Reshaping a nanobody against a Burkholderiales restriction endonuclease

The target is a restriction endonuclease from Burkholderiales, or possibly one domain of it: MRRIPREWLQYQYLDPEKILLGLREIARTFPLHELHYHSRTLRTRNLRKYGEGRQAALFCFGMSQALGTKVSFAQVERQDYDLVATYELDGDVNFVPVQLKEWAPDFLPSPEPLQVALDKLAKYADSNDLVVAFHLNRETKVTLSELSLPRSIGGLWFYGCTEPSQNHWTLIGDLLKEAVAYEFVHPEV

The starting binder is a nanobody of 121 residues: QVQLQESGGGLVQAGGSLRLSCAASGRTDSIKKMGWFRQAPGKEREFVAAILFAFGLINYADSVKGRFTISRDNAKNTVYLQMNSLKPEDTAVYYCAANLSLGSLTDFDYWGQGTQVTVSS

The two are predicted to dock like this:
């Protein structure tokens, strides 16, 4: 049984609902896309952190719907995971390291096959407590039963939006077990 | 309300092919997944294939992998099951299924009337 690092107990955990509401308000009043001449390829450190914050909140909000309890998160500056998620279930407090990944982002004209992206997860050796959350940006026509999945991580989830408004989201996992599909709706004021 | 109508069943020789169609009507804009099940005489209905409308994710039963292909047209009202390399054990009534919510990949609330597929040796 792996002990929880002391720093995880000391992080400031954020409510994903509040984060998503805040980010949508920023996007509504300051549409960054319209102000940047290279918006589809703009990958400064600050924009990556903003995007990772949104992805963290989307995944954790979706997980809160799937688990029926609030899932809060702390973004971290580490190479082996991007955030720690925490939730209480059945009287137990859980802490889960999460690595965020993205497949077929809109700025790529020819995305790699999903299986190739999944194969790269082999780099996470001896990571049986790590959950990988893969944001799927496009329709795939992928057969779930034909995917070769990593054995060295603790969980694998897909999530993404089925519509241009970015309101109706799908979360699928745990793919390393018997996967279930969940729906969630982006929070609104 | 969703109504489902299967077509394309029939008699075919072993090694042959059939293509089943399922047309959905009613609240089709609310459909989140569609799939195919089959029931042979004296057996429980079993899962064959499903397609989730989110991302086009597909699942097959092990017994049909590599031989059957599920697909959906762009209108999102019709799904197909292309059945190749048919075997006598594929003989069954094939049912189209749909659901207005996700969940388990094999849980469906709406069912068609079924279409008979008979594979002769």
């Amino acid at each position: 049984m792996r002990r929880i690092p002391r720093e995880w107990l000391q992080y400031q955990y954020l409510d994903p609902e509040k984060i998503l509401l805040g980010l949508r308000e920023i996007a509504r009043t300051f549409p960054l896309h319209e102000l940047h001449y290279h918006s589809r390829t703009l990958r400064t450190r600050n924009l990556r952190k903003y995007g990772e914050g949104r992805q963290a909140a989307l995944f954790c909000f979706g997980m809160s719907q799937a688990l029926g309890t609030k899932v809060s998160f702390a973004q971290v500056e580490r190479q082996d995971y991007d955030l720690v998620a925490t939730y209480e279930l059945d009287g137990d407090v859980n802490f889960v390291p999460v690595q965020l990944k993205e497949w077929a982002p809109d700025f790529l004209p020819s995305p790699e096959p999903l299986q190739v992206a999944l194969d790269k997860l082999a780099k996470y050796a001896d990571s049986n407590d790590l959950v990988v959350a893969f944001h799927l940006n496009r329709e795939t026509k992928v057969t779930l039963s034909e995917l070769s999945l990593p054995r060295s991580i603790g969980g694998l989830w897909f999530y993404g939006c089925t519509e241009p408004s970015q309101n109706h989201w799908t979360l699928i996992g745990d793919l390393l077990k018997e996967a279930v599909a969940y729906e969630f709706v982006h929070p609104e004021v | 309300q969703v109504q489902l109508q299967e077509s394309g069943g029939g008699l075919v020789q072993a090694g042959g092919s059939l293509r089943l169609s399922c047309a959905a009507s009613g609240r089709t804009d609310s459909i989140k997944k569609m799939g195919w099940f089959r029931q042979a005489p004296g057996k429980e209905r079993e899962f064959v294939a499903a397609i989730l409308f989110a991302f086009g994710l597909i699942n097959y039963a092990d017994s049909v992998k590599g031989r059957f292909t599920i697909s959906r047209d762009n209108a999102k009202n019709t799904v197909y099951l292309q059945m190749n390399s048919l075997k006598p054990e594929d003989t069954a009534v094939y049912y189209c299924a749909a659901n207005l919510s996700l969940g388990s990949l094999t849980d469906f609330d709406y069912w068609g009337q079924g279409t008979q597929v008979t594979v002769s040796s």

Residues are numbered sequentially along each chain, not by an antibody scheme. The site on the target combines strand residues, including Leu136, Gly160, Thr170, Ile172 and Val180 to Glu183, with a loop from Thr140 to Thr143 that leads into a helix at Leu144 and Ser145.

In the nanobody's CDR2, Ala54 and Phe55 rest against the strands, while the backbones of Phe55 and Ile58 form hydrogen bonds along the target's loop. In CDR3, Leu102 and Gly103 meet the strand around target Ala181, and Lys32 of CDR1 forms a salt bridge with target Glu183. All structures and binding outcomes here come from computation, not from experiment. Each mutant is made from the running best, initially the starting design, and compared with it.

The first mutant has glycine in place of Ser104 in CDR3, and it ranks about the same. The serine only grazes target Val180, and the glycine makes similarly faint contact with Ala179 and Val180. Although binder Leu105 gains contact with target Ala179, the serine side chain seems to matter little, and the starting design stays.

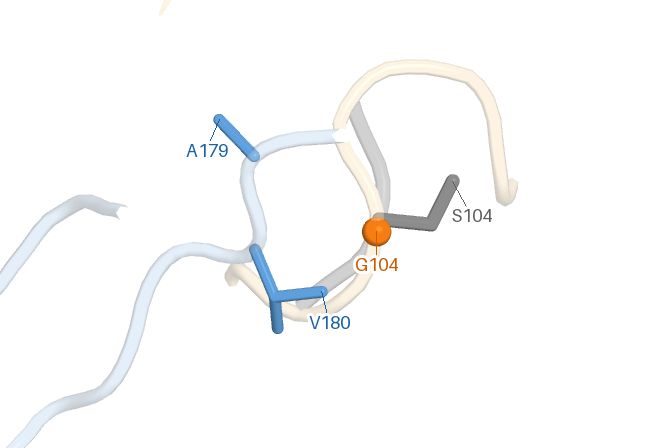
Glycine in place of Ser104 near target Ala179 and Val180, with the old side chain in gray, the new residue in orange and the target's residues in blue. Each close-up shows one of several predicted models, with close polar atoms joined by dashes; the text goes by what most predictions agree on, which may be fewer bonds.

Threonine in place of Leu100, also in CDR3, leaves the ranking essentially unchanged. Leucine brushes target Glu183, whereas threonine has no consistent contact, and binder Lys32 loses its close packing against Glu183. Position 100 appears peripheral, and the replacement is not kept.

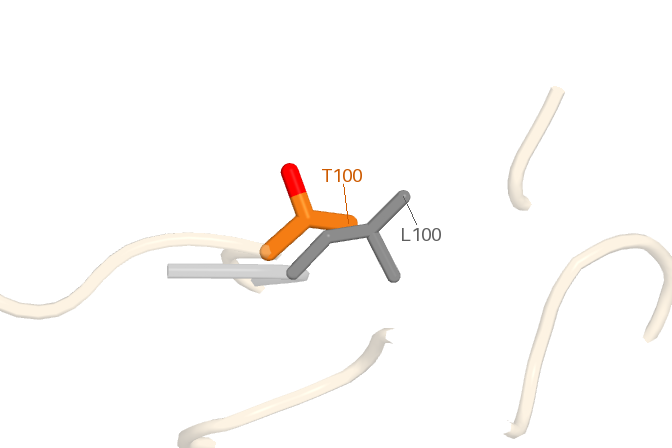
Threonine in place of Leu100, with no target residue near enough to be drawn.

With serine in place of Gly103 in CDR3, the mutant ranks far worse. Glycine makes a backbone hydrogen bond with target Ala181, but the serine mutant cannot be placed reliably on the target. Such a close approach between backbones may leave no room for a side chain, or may need a conformation that glycine adopts most easily.

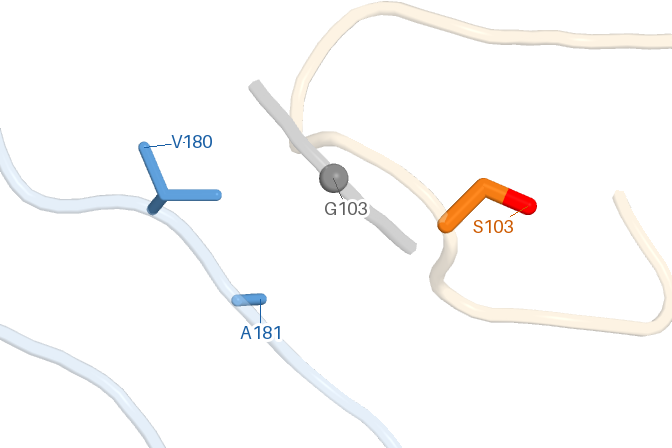
Serine in place of Gly103, beside target Val180 and Ala181.

Histidine in place of Lys32 in CDR1 ranks worse. Lysine's long, positively charged side chain pairs with target Glu183. Histidine is shorter and mostly neutral, so it probably cannot maintain that salt bridge, though the modelled complex is too uncertain to show its contacts.

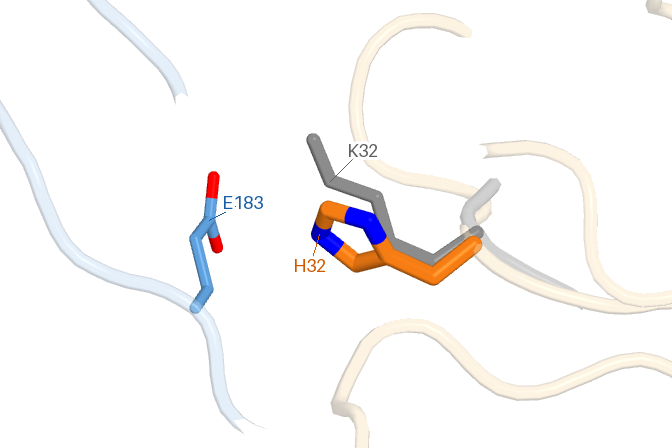
Histidine in place of Lys32, with target Glu183.

Putting tyrosine in place of Leu102 in CDR3 gives a mutant that ranks worse. Leucine lies against target Ala181 and Glu183, and tyrosine keeps both while also reaching Thr170. Wider contact need not mean a better fit: the rigid ring and its hydroxyl may suit this surface less well than leucine does.

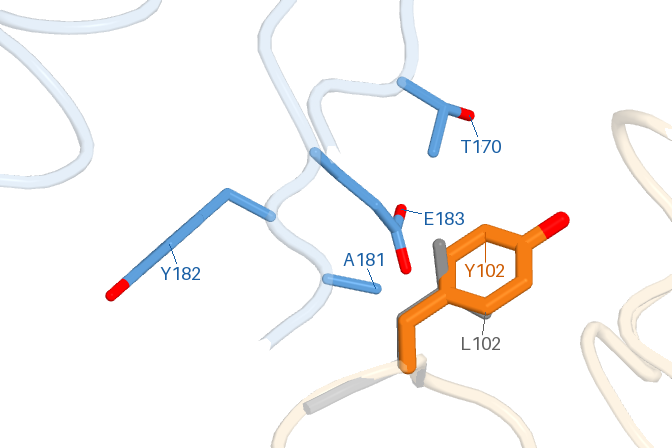
Tyrosine in place of Leu102, among target Thr170, Ala181, Tyr182 and Glu183.

The next mutant carries glutamate in place of Ile58 in CDR2 and ranks roughly level with the running best, which stays. Packing against target Thr143 is lost, but the backbone hydrogen bonds to Val142 and Leu144 survive. This suggests that the position works mainly through its backbone.

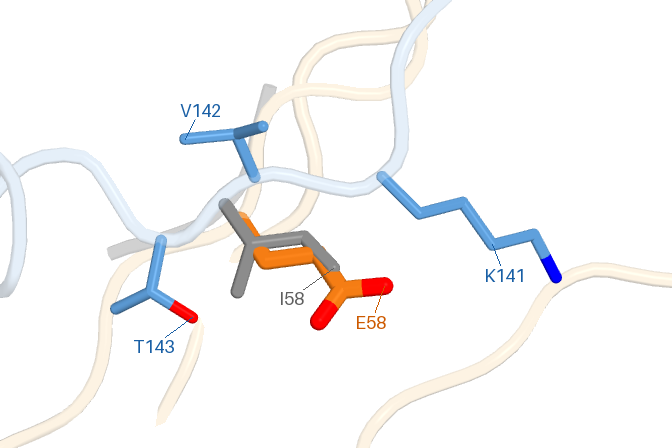
Glutamate in place of Ile58, alongside target Lys141, Val142 and Thr143.

Isoleucine in place of Leu102 ranks far worse. Where leucine sits against target Ala181 and Glu183, its isomer yields no dependable model of the complex. Isoleucine branches closer to the backbone, which could disturb the neighbouring bond from binder Gly103 to the target, but there are no contacts to confirm this.

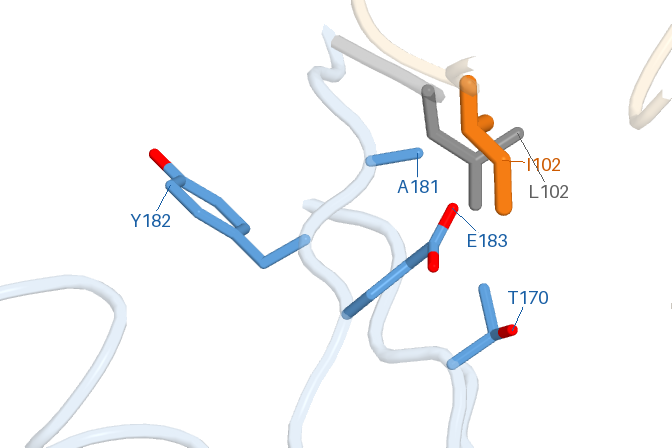
Isoleucine in place of Leu102, with target Thr170, Ala181, Tyr182 and Glu183.

With methionine in place of Ala54 in CDR2, the design ranks worse. Alanine's methyl group fits against target Thr170, while methionine only skims Thr162, His168 and Thr170. Binder Phe55 also loses its contact with Thr170, so the longer side chain probably pushes this part of the loop out of position.

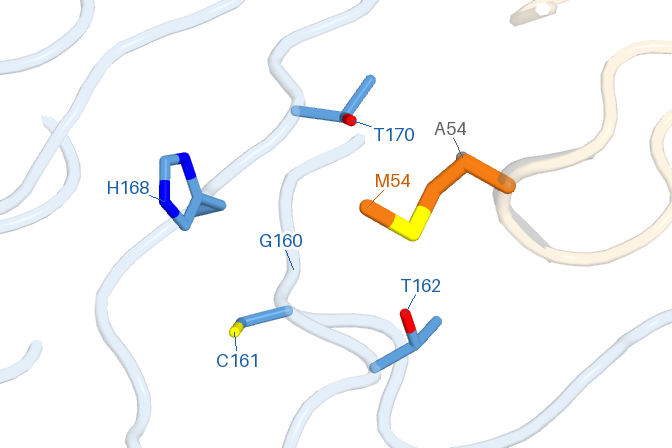
Methionine in place of Ala54, near target Gly160, Cys161, Thr162, His168 and Thr170.

A mutant with asparagine in place of Lys32 ranks far worse, and its position on the target is uncertain. Asparagine is short and uncharged, so it cannot reproduce lysine's salt bridge to target Glu183. Together with the histidine result, this points to a need for positive charge, reach or both.

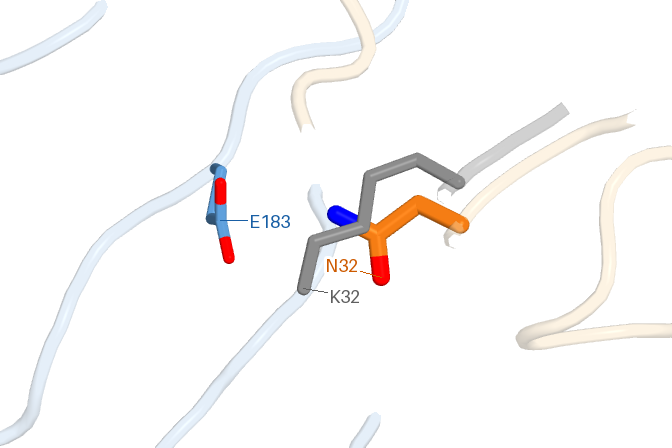
Asparagine in place of Lys32, with target Glu183.

Glutamate in place of Gly56 in CDR2 ranks better and becomes the running best. Glycine has only glancing contact with the target from Glu139 to Val142, whereas glutamate forms a backbone hydrogen bond with Val142. Binder Leu57 gains contact with target Ile172, and binder Ile58 with target Lys141, although Phe55 gives up its backbone-to-backbone bond with target Thr140. The new carboxylate lies near the like charge of target Glu139, so the benefit plausibly comes from a reseated loop that outweighs some repulsion.

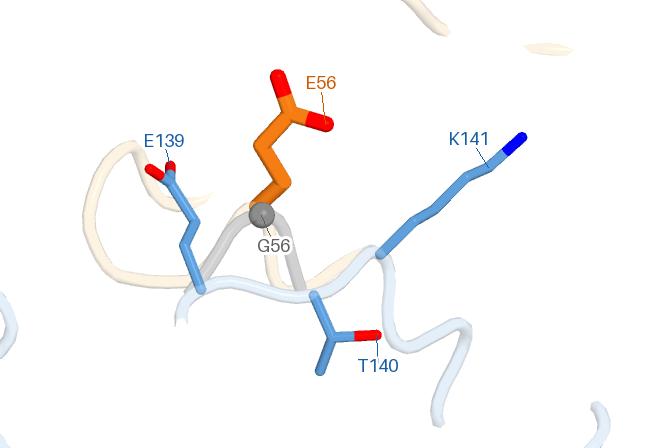
Glutamate in place of Gly56, next to target Glu139, Thr140 and Lys141.

On this Glu56 background, tryptophan in place of Ile58 ranks worse. It preserves the packing against target Lys141 and Thr143 and the backbone bonds to Val142 and Leu144. Elsewhere, binder Leu105 gains contact with target Ala179, and binder Phe55 loses target Leu136. The large ring may be awkward to accommodate, but the contacts give no clear cause.

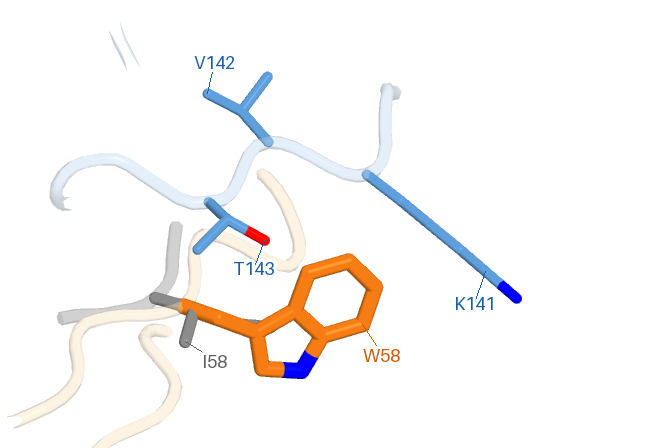
Tryptophan in place of Ile58, beside target Lys141, Val142 and Thr143.

Tyrosine in place of Ile58 makes no real difference to the ranking and is not carried forward. The position's own contacts persist, binder Tyr60 gains a hydrogen bond to target Ser145, and binder Glu56 is no longer close to target Glu139. Leu105 and Phe55 show the same gain and loss as with tryptophan, so those shifts alone are unlikely to explain the tryptophan result.

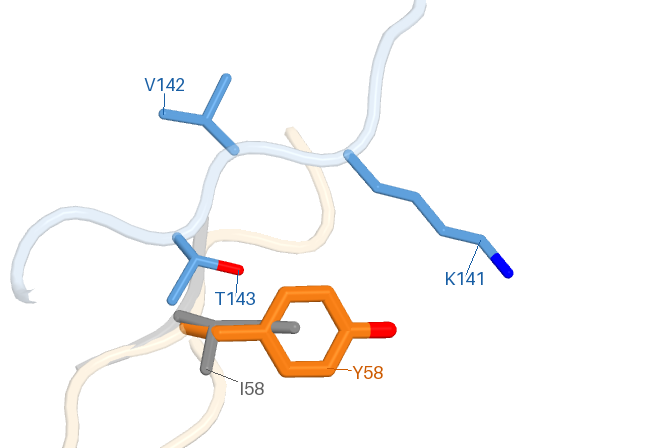
Tyrosine in place of Ile58, beside target Lys141, Val142 and Thr143.

With histidine in place of Leu102, the mutant ranks far worse. In the running best, leucine rests on target Ala181. Histidine touches both Ala181 and Glu183, and binder Glu56 again loses its proximity to target Glu139, so the contacts do not explain the drop. Given the tyrosine and isoleucine results, leucine's particular nonpolar shape seems to matter.

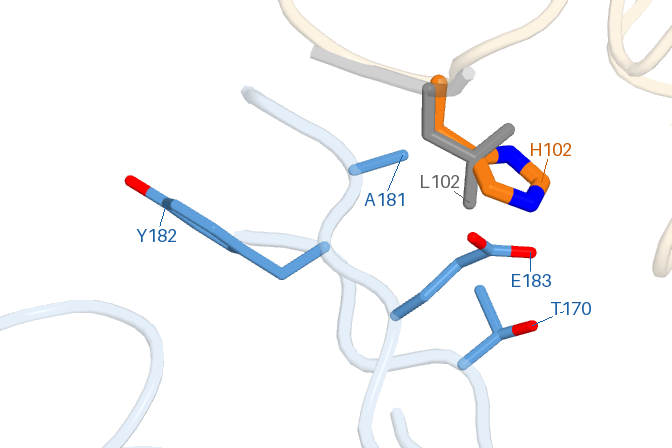
Histidine in place of Leu102, among target Thr170, Ala181, Tyr182 and Glu183.

Leucine in place of Ile58 ranks on a par with the running best, so isoleucine stays. Leucine meets target Lys141 and Thr143 and retains the backbone bonds, while binder Tyr60 gains a hydrogen bond to target Ser145. The position again looks tolerant of different side chains.

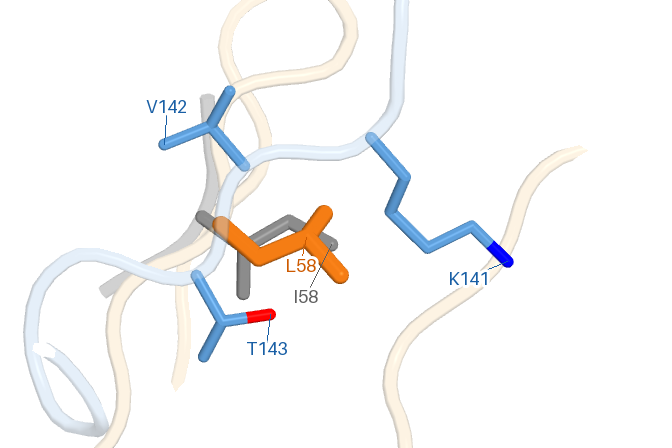
Leucine in place of Ile58, alongside target Lys141, Val142 and Thr143.

Isoleucine in place of Leu57 in CDR2 ranks better, and it joins Glu56 in the running best. Leucine contacts target Val142 and Ile172, whereas isoleucine contacts Leu144 and Ile172. Binder Leu102 also gains contact with target Tyr182. Since the side chains are alike in size and hydrophobicity, the improvement probably reflects a closer match of shape to this nonpolar patch.

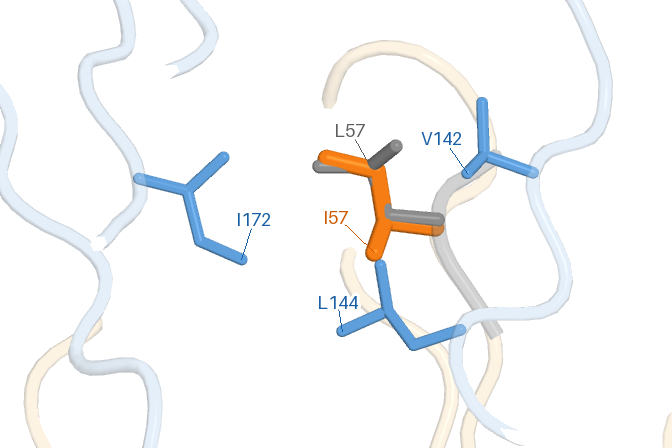
Isoleucine in place of Leu57, with target Val142, Leu144 and Ile172.

With leucine in place of Phe55 in CDR2, the mutant ranks better and the replacement is kept. In the design it is made from, phenylalanine spreads across target Leu136, Arg138, Glu139, Gly160, Cys161 and Thr162. Leucine makes a more compact contact with Gly160 and Thr170. The smaller side chain may let the loop settle more comfortably, though the contacts alone do not establish why it helps.

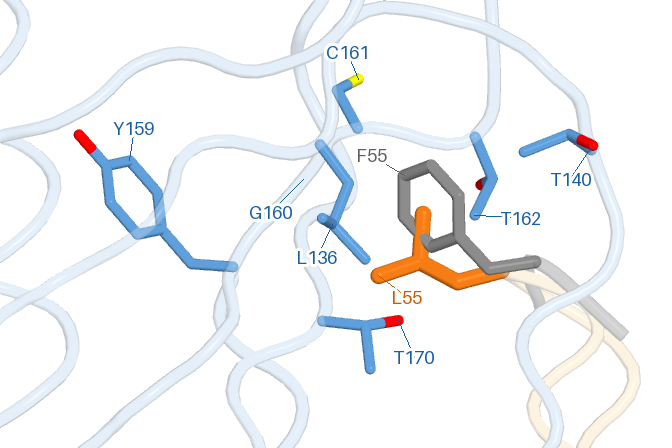
Leucine in place of Phe55, near target residues including Leu136, Gly160, Cys161, Thr162 and Thr170.

The best design overall carries Leu55, Glu56 and Ile57. It ranks far better than the start, and its interface is predicted with confidence. Its sequence is: QVQLQESGGGLVQAGGSLRLSCAASGRTDSIKKMGWFRQAPGKEREFVAAILFALEIINYADSVKGRFTISRDNAKNTVYLQMNSLKPEDTAVYYCAANLSLGSLTDFDYWGQGTQVTVSS

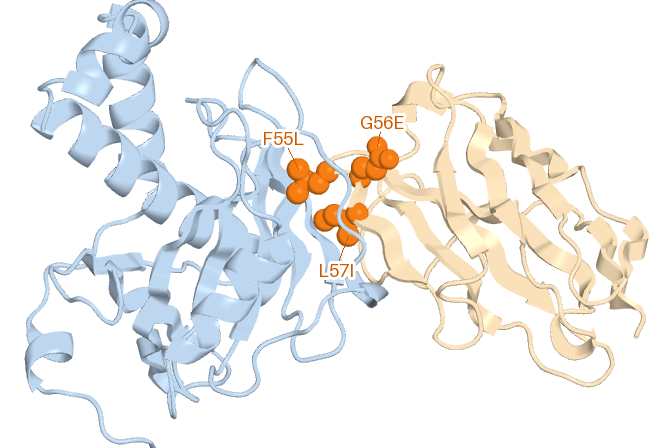
The whole final complex, with the target in pale blue, the binder in pale orange and the side chains that differ from the start as orange spheres.

Against this target, the predictions favor a CDR2 whose backbone pairs with target Val142 and Leu144, here through binder positions 56 and 58. Glutamate is preferred to glycine at 56 despite the nearby negative charge, while 58 accepts isoleucine, leucine, tyrosine or glutamate. The neighbouring side chains do best when compact and nonpolar: alanine at 54, leucine at 55 against target Gly160 and Thr170, and isoleucine at 57 against target Leu144 and Ile172. Binder Asn59, Tyr60 and Lys65 add hydrogen bonds to target Ser145 in the final model, though no mutant tests them.

Along the target strand from Ala181 to Glu183, the predictions favor keeping binder Lys32 for its salt bridge, Leu102 for its fit and Gly103 for its backbone bond. They argue against shorter, neutral residues at 32, a ring or a branch near the backbone at 102, even a side chain as small as serine's at 103, and the bulk of methionine at 54 or tryptophan at 58.